User: The target is a globin domain-containing protein from a Myxococcales bacterium, and the binder is an 85-residue minibinder.

Target sequence: MCRPALLLRDTLEVALLDPTFGSAFFERLFTAHPHLRARFVQNSSGAQQKMFAQKLCAVVDGIEDPDVLVREAQAIARTHRGYGATLEMYTWVGDALVETLRVLAADAWSDEAEVAWRAAYDALVRAISEASAA

Starting binder: SIKRFAKLVEAMSEGVEKLPSSSELTVIILKRAINLLYRILDELKERAAKNPEEVEEAEELGKRIRKIIKKLKRQVKEVEERMAQ

This is the structural model for those sequences.
């Protein structure tokens, strides 16, 4: 496992130990972009927060396998067709996600971890865009 | 370095205390934490083989990690039993 993938794994594992991970993410997203609350009301429930955490685990666990990344991106693209998701929305989600991880990973976080997360998230968004165009 | 592993293990040990005692998500998170701790043990073994001067420190951290794993395995079992009720 390469160093960027290890940084993703380590920081996600620490951040997920905080039971507020899902609610903190959605609150950051909605505080920065209040108009998104109406789009995500049912997705911010406890069950949806659990599914969000599980999806993050699946992406990080398979980050070094291109077939896994493509499969996860295809599933996201199918789900988001119903929401009318845009590239701008993915940027907002990425910002809220990275900030939530930074705060909750605490001493396990570093500038190198932030670079790794930004690169991984950008790769996922590209894969989602490609899946949407197909 | 072994200091990075020690910091990660401490963060994990402290974080586990925040988890709720009867959630399906808690089981998932604990099992993932156990898997990470086993991988850290493997990484410590590899590092000690390459750096003989760190063997004692690696062995002491390994003992701490094994105690944490035992505690987390008990915690998983307790949560799973509550979820089965």
């Amino acid at each position: 496992m390469c160093r960027p993938a290890l940084l993703l794994r380590d920081t996600l594992e620490v951040a997920l130990l905080d039971p507020t991970f899902g609610s903190a993410f959605f609150e950051r997203l909605f505080t920065a972009h209040p108009h998104l609350r109406a789009r995500f009301v049912q997705n911010s429930s406890g069950a949806q927060q659990k599914m969000f955490a599980q999806k993050l685990c699946a992406v990080v666990d398979g980050i070094e396998d291109p077939d896994v990344l493509v499969r996860e991106a295809q599933a996201i693209a199918r789900t988001h067709r119903g929401y009318g998701a845009t590239l701008e929305m993915y940027t907002w989600v990425g910002d809220a996600l990275v900030e939530t991880l930074r705060v909750l990973a605490a001493d396990a976080w570093s500038d190198e971890a932030e670079v790794a997360w930004r690169a991984a998230y950008d790769a996922l968004v590209r894969a989602i865009s490609e899946a949407s165009a197909a | 370095s072994i200091k990075r592993f020690a910091k990660l293990v401490e963060a994990m040990s402290e974080g586990v205390e925040k988890l709720p005692s009867s959630s399906e998500l808690t089981v998932i998170i604990l099992k993932r934490a156990i898997n990470l701790l086993y991988r850290i043990l493997d990484e410590l073994k590899e590092r000690a083989a390459k750096n003989p001067e760190e063997v004692e420190e690696a062995e002491e951290l390994g003992k701490r990690i094994r105690k944490i794993i035992k505690k987390l395995k008990r915690q998983v079992k307790e949560v799973e039993e509550r979820m089965a009720q």

What is the site like?

Advisor: It is mostly helical. The target's hydrophobic Val14, Leu16 and Leu17 lie among acidic Asp10, Glu13, Asp18 and Asp61 and basic Arg3, Arg9 and Lys50. The binder meets them with its first two helices and the connecting loop. All structures and binding outcomes here are computational predictions, not measurements.

User: What happens with lysine in place of the binder's Arg4?

Advisor: Predicted affinity falls. Arg4, in the first helix, forms a salt bridge with target Asp10 despite lying near target Arg3. Shorter lysine may bridge less well, though this variant cannot be placed reliably.

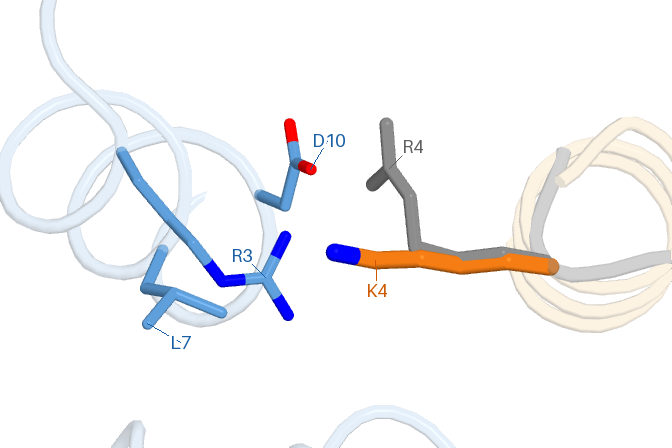
Lysine (orange) in place of Arg4 (gray), overlaid on the earlier pose, with target Arg3, Leu7 and Asp10 (blue). The close-ups each come from a single predicted structure, whose polar contacts are dashed; the text counts only contacts that most of the models share.

User: And lysine in place of Val16?

Advisor: This is predicted to impair binding. Val16, in the first helix, only grazes target Leu17. A charge may be unwelcome beside that leucine, but the new arrangement is uncertain.

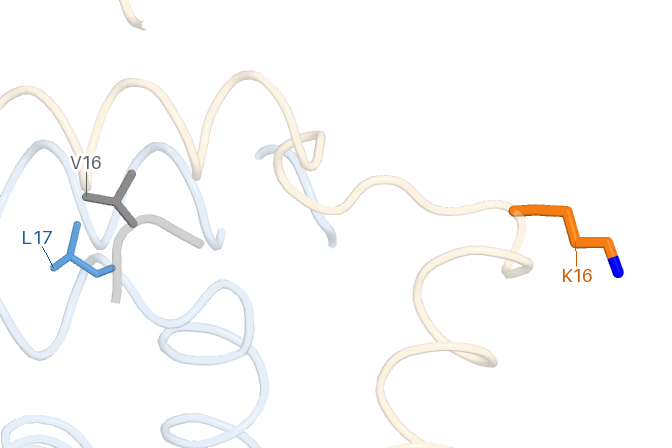
Lysine in place of Val16, overlaid on the earlier pose, with target Leu17.

User: What about tryptophan in place of Glu43?

Advisor: The modelled interaction gets weaker. Glu43, in the second helix, makes marginal contact with target Leu6. Tryptophan offers more hydrophobic surface, yet no dependable pose emerges to explain the loss.

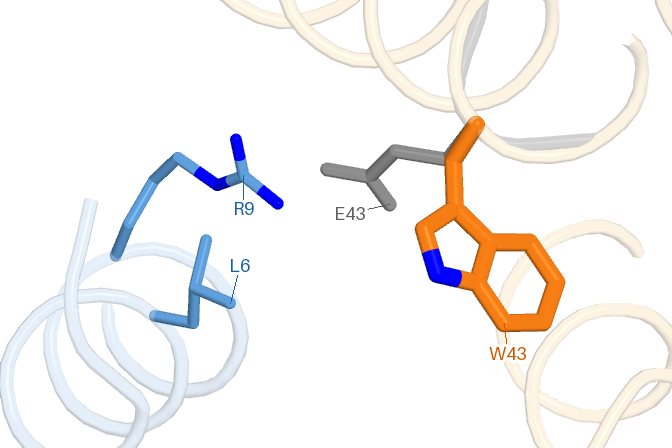
Tryptophan in place of Glu43, overlaid on the earlier pose, with target Leu6 and Arg9.

User: Phenylalanine in place of Arg32?

Advisor: It is predicted to be damaging. From the second helix, Arg32 rests against target Glu13 and Cys57 and forms salt bridges with Glu13 and Asp61. The variant's placement is doubtful, but a neutral ring cannot keep those bridges.

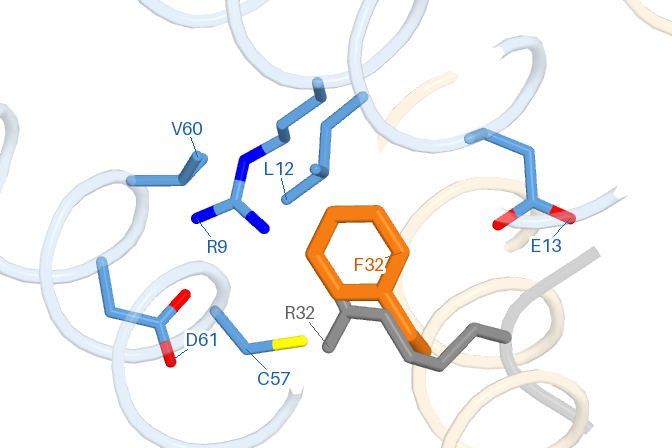
Phenylalanine in place of Arg32, with target residues including Glu13, Cys57 and Asp61.

User: How about serine in place of Ala33, with histidine in place of Glu43?

Advisor: Together they lower predicted affinity, so the starting design stays. These second-helix residues lightly touch target Glu13 and Leu6, respectively. The variant has no trustworthy pose, and neither substitution can be singled out.

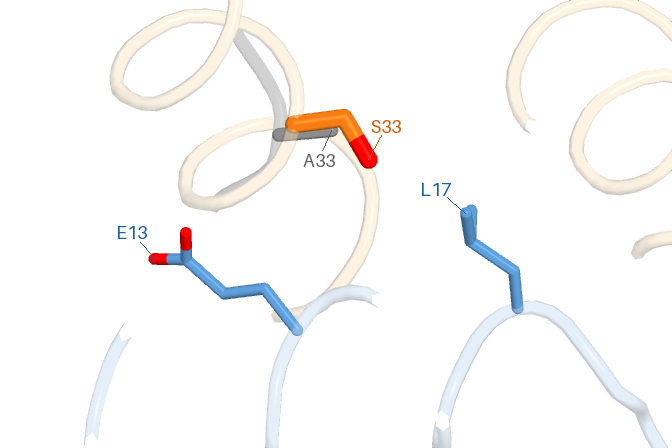
Serine in place of Ala33, with target Glu13 and Leu17.

User: What does arginine in place of Leu30 do?

Advisor: Predicted affinity rises sharply, making this the best design so far. Neither side chain holds a steady target contact from this second-helix position. Binder Glu24 also loses its salt bridge to target Lys50, and binder Ile29 its packing against target Leu16, so the contacts do not explain the gain.

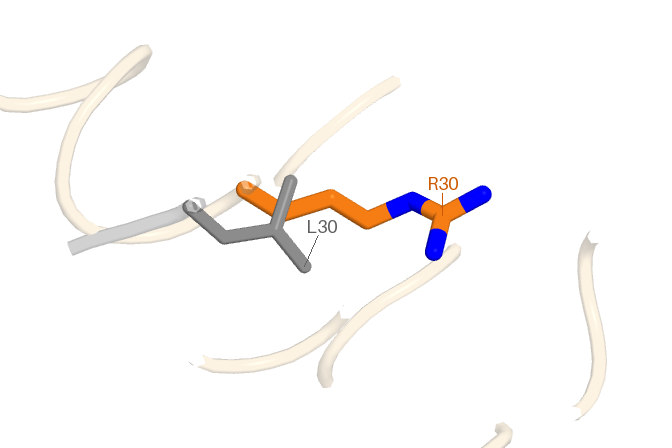
Arginine in place of Leu30, with no target residue near enough to show.

User: Keeping Arg30, what about isoleucine in place of Ser22?

Advisor: Binding is predicted to weaken, so serine stays. Neither residue engages the target consistently from the loop. Binder Leu25 and Ile29 gain packing against target Lys50 and Leu16, while binder Glu43 loses a salt bridge to target Arg9. These mixed changes give no clear cause.

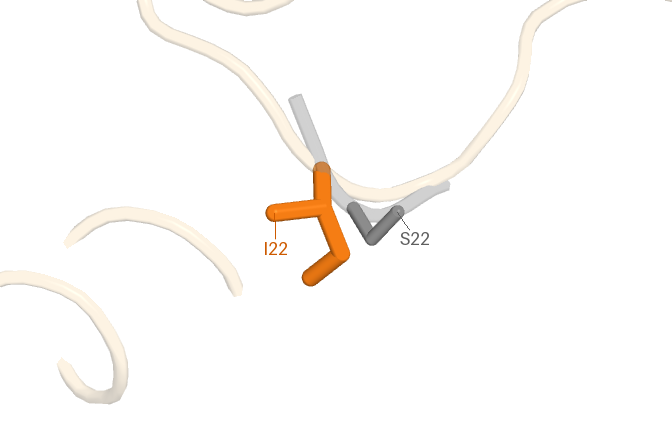
Isoleucine in place of Ser22, with the old binder overlaid on the new pose and no target residue nearby.

User: And lysines in place of both Met12 and Leu36?

Advisor: The pair is predicted to be severely damaging. Met12, in the first helix, lies against target Leu17, and Leu36, in the second, against target Arg9 and Glu13. Charging both hydrophobic positions plausibly disrupts that packing, although the resulting complex is uncertain.

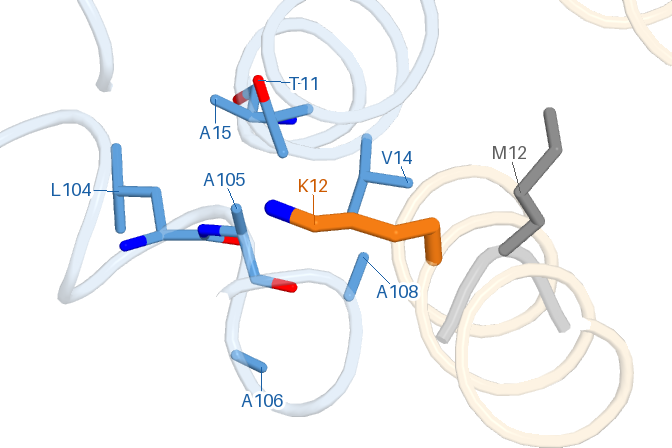
Lysine in place of Met12, overlaid on the earlier pose, with target residues including Val14, Leu104 and Ala105.

User: Aspartate in place of Arg32, with arginine in place of Glu43?

Advisor: Predicted affinity falls steeply. No reliable pose emerges, but both substitutions reverse a paired charge. Aspartate would face target Glu13 and Asp61, and arginine would face target Arg9, probably turning salt bridges into repulsion.

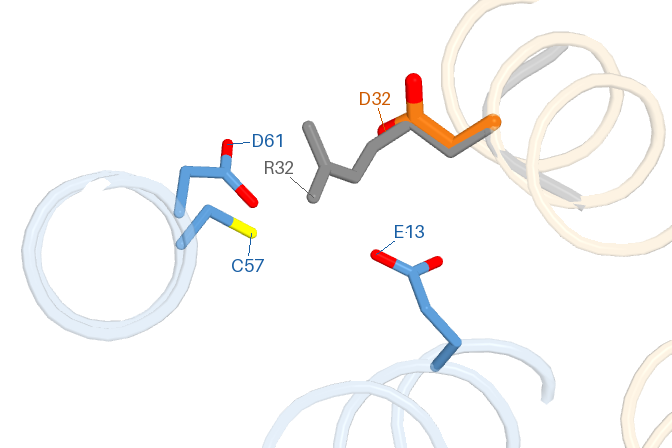
Aspartate in place of Arg32, overlaid on the earlier pose, with target Glu13, Cys57 and Asp61.

User: What about proline in place of Leu19?

Advisor: The modelled interaction gets much stronger, and this becomes the best design so far. The loop leucine rests against target Leu17, whereas proline only brushes the target's own Pro19. Binder Met12 trades target Leu17 for Glu13, and binder Ala11 and Lys18 gain packing against target Asp107 and Asp18, though binder Glu43 loses its bridge. Proline's restricted backbone may help reseat the first helix.

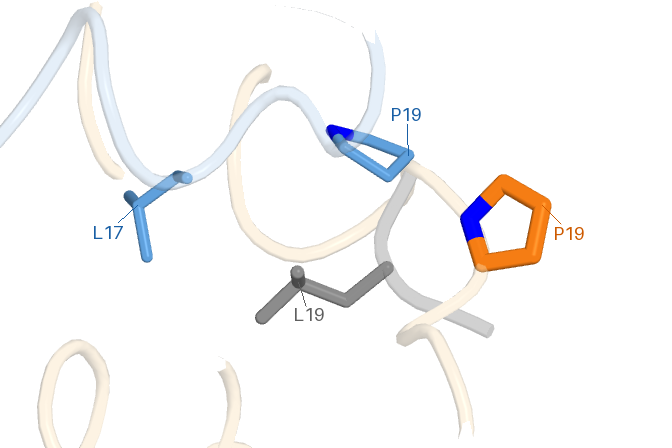
Proline in place of Leu19, with target Leu17 and Pro19.

User: On that design, phenylalanine in place of Met12 and isoleucine in place of Ser22?

Advisor: This is predicted to improve binding, and both carry forward. Phe12 keeps methionine's contacts with target Glu13 and Val14 and adds Leu17, while binder Glu43 regains its bridge to target Arg9. Ile22 makes no lasting contact. An aromatic ring plausibly suits this hydrophobic patch, but its contribution is not isolated.

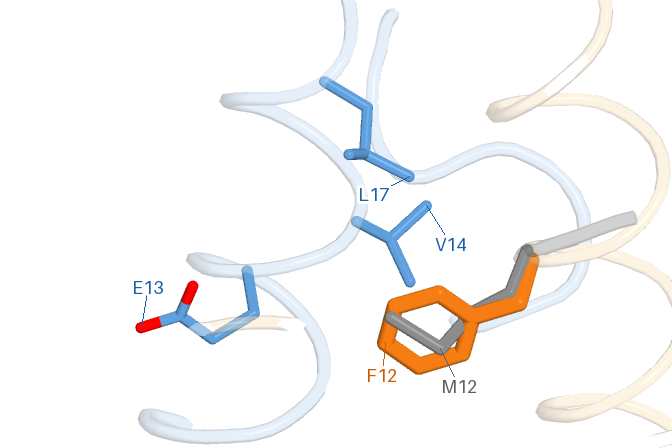
Phenylalanine in place of Met12, with target Glu13, Val14 and Leu17.

User: Methionine in place of Leu25, with valine in place of Ile29?

Advisor: The pair is predicted to be tolerated, without displacing the best design so far. In the second helix, Met25 retains packing against target Lys50 and Ala53 and adds Gln54, while Val29 still meets target Leu16 and Leu17. Similar hydrophobic side chains seem to do the same job.

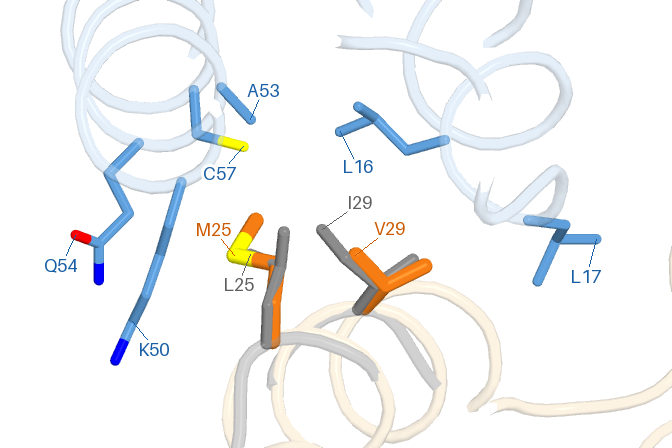
Methionine in place of Leu25 and valine in place of Ile29, with target residues including Leu16, Leu17, Lys50 and Gln54.

User: Glutamine in place of Glu10, with tyrosine in place of Val16?

Advisor: Predicted affinity drops greatly. In the first helix, Gln10 removes a negative charge near target Asp107, and Tyr16, like valine, only skims target Leu17. Binder Glu43 loses its bridge to target Arg9, but that hardly explains so large a fall.

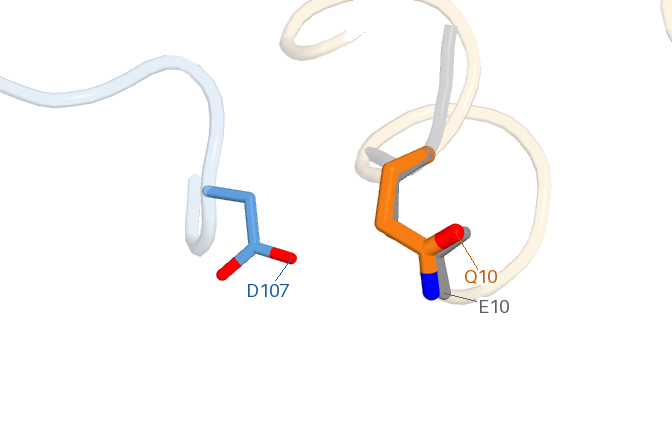
Glutamine in place of Glu10, with target Asp107.

User: How does asparagine in place of Arg30 fare?

Advisor: It is predicted to impair binding severely. In the best design so far, Arg30 now lies against target Leu17 and hydrogen-bonds to its backbone. Asparagine is probably too short to do both, though its placement is uncertain.

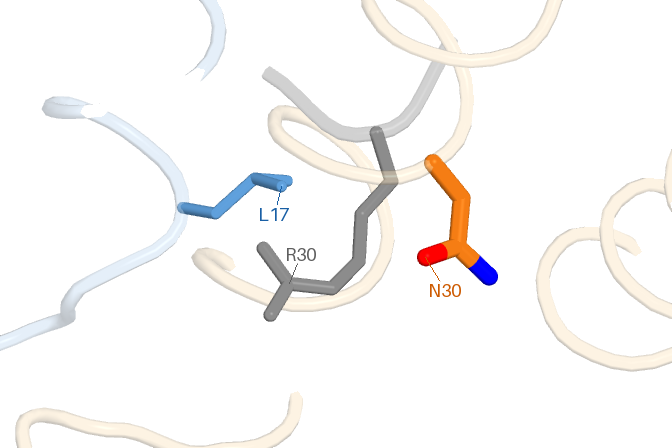
Asparagine in place of Arg30, overlaid on the earlier pose, with target Leu17.

User: Phenylalanine in place of Glu10, with lysine in place of Ala33?

Advisor: The modelled interaction gets far weaker. Glu10 sits near target Asp107, and Ala33 just reaches target Glu13 and Leu17. Lysine might crowd that space, but the pose is unreliable and either substitution could be responsible.

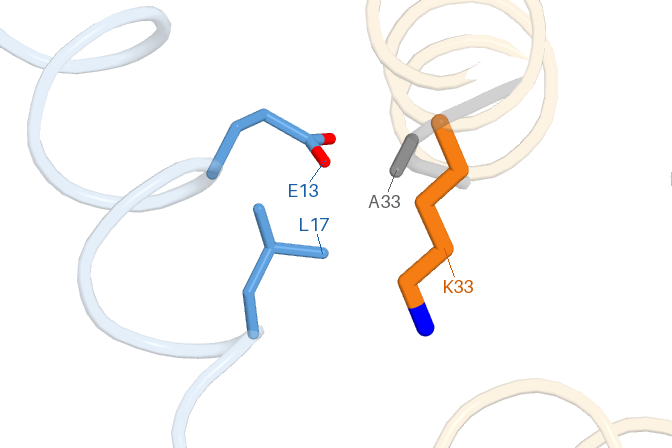
Lysine in place of Ala33, with target Glu13 and Leu17.

User: And valine in place of Leu36?

Advisor: Predicted affinity is essentially unchanged, so leucine stays. Valine preserves the packing against target Arg9 and Glu13. Binder Arg39 leaves target Arg9 to meet Leu6 and pair with Asp10, but binder Arg32 now lies near target Arg9 and binder Glu43 loses its bridge. These changes may cancel.

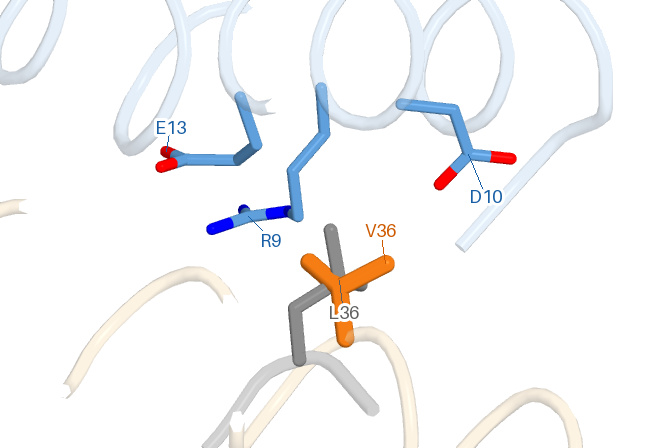
Valine in place of Leu36, with target Arg9, Asp10 and Glu13.

User: Which design is best overall?

Advisor: The one carrying Phe12, Pro19, Ile22 and Arg30. Its predicted binding is far stronger than the starting design's, and its interface is confidently modelled.

Final binder: SIKRFAKLVEAFSEGVEKPPSISELTVIIRKRAINLLYRILDELKERAAKNPEEVEEAEELGKRIRKIIKKLKRQVKEVEERMAQ

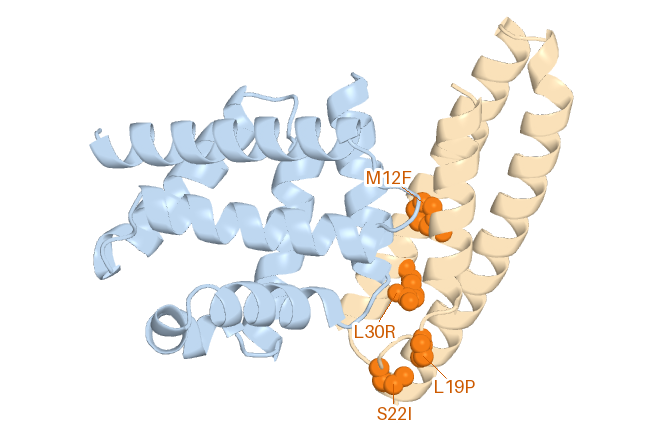
The final complex, with the target pale blue, the binder pale orange and the substituted side chains as orange spheres.

User: What does this target want from a binder?

Advisor: The predictions favor hydrophobic cover for target Val14, Leu16 and Leu17, supplied by binder Phe12 and an aliphatic residue at 29, with further nonpolar side chains at 25 and 36. They also favor proline at binder position 19 and arginine at 30, which can reach the backbone of target Leu17.

Around that patch they favor complementary charges: binder Arg32 with target Glu13 and Asp61, and binder Arg4, Lys18, Glu24 and Glu43 with target Asp10, Asp18, Lys50 and Arg9, respectively.

On the binder, they disfavor lysine at 4 or 16, asparagine at 30, and the aromatic replacements tried at 32 and 43. They weigh heavily against charging 12 and 36 together, reversing the charges at both 32 and 43, or replacing Glu10 while enlarging 16 or 33.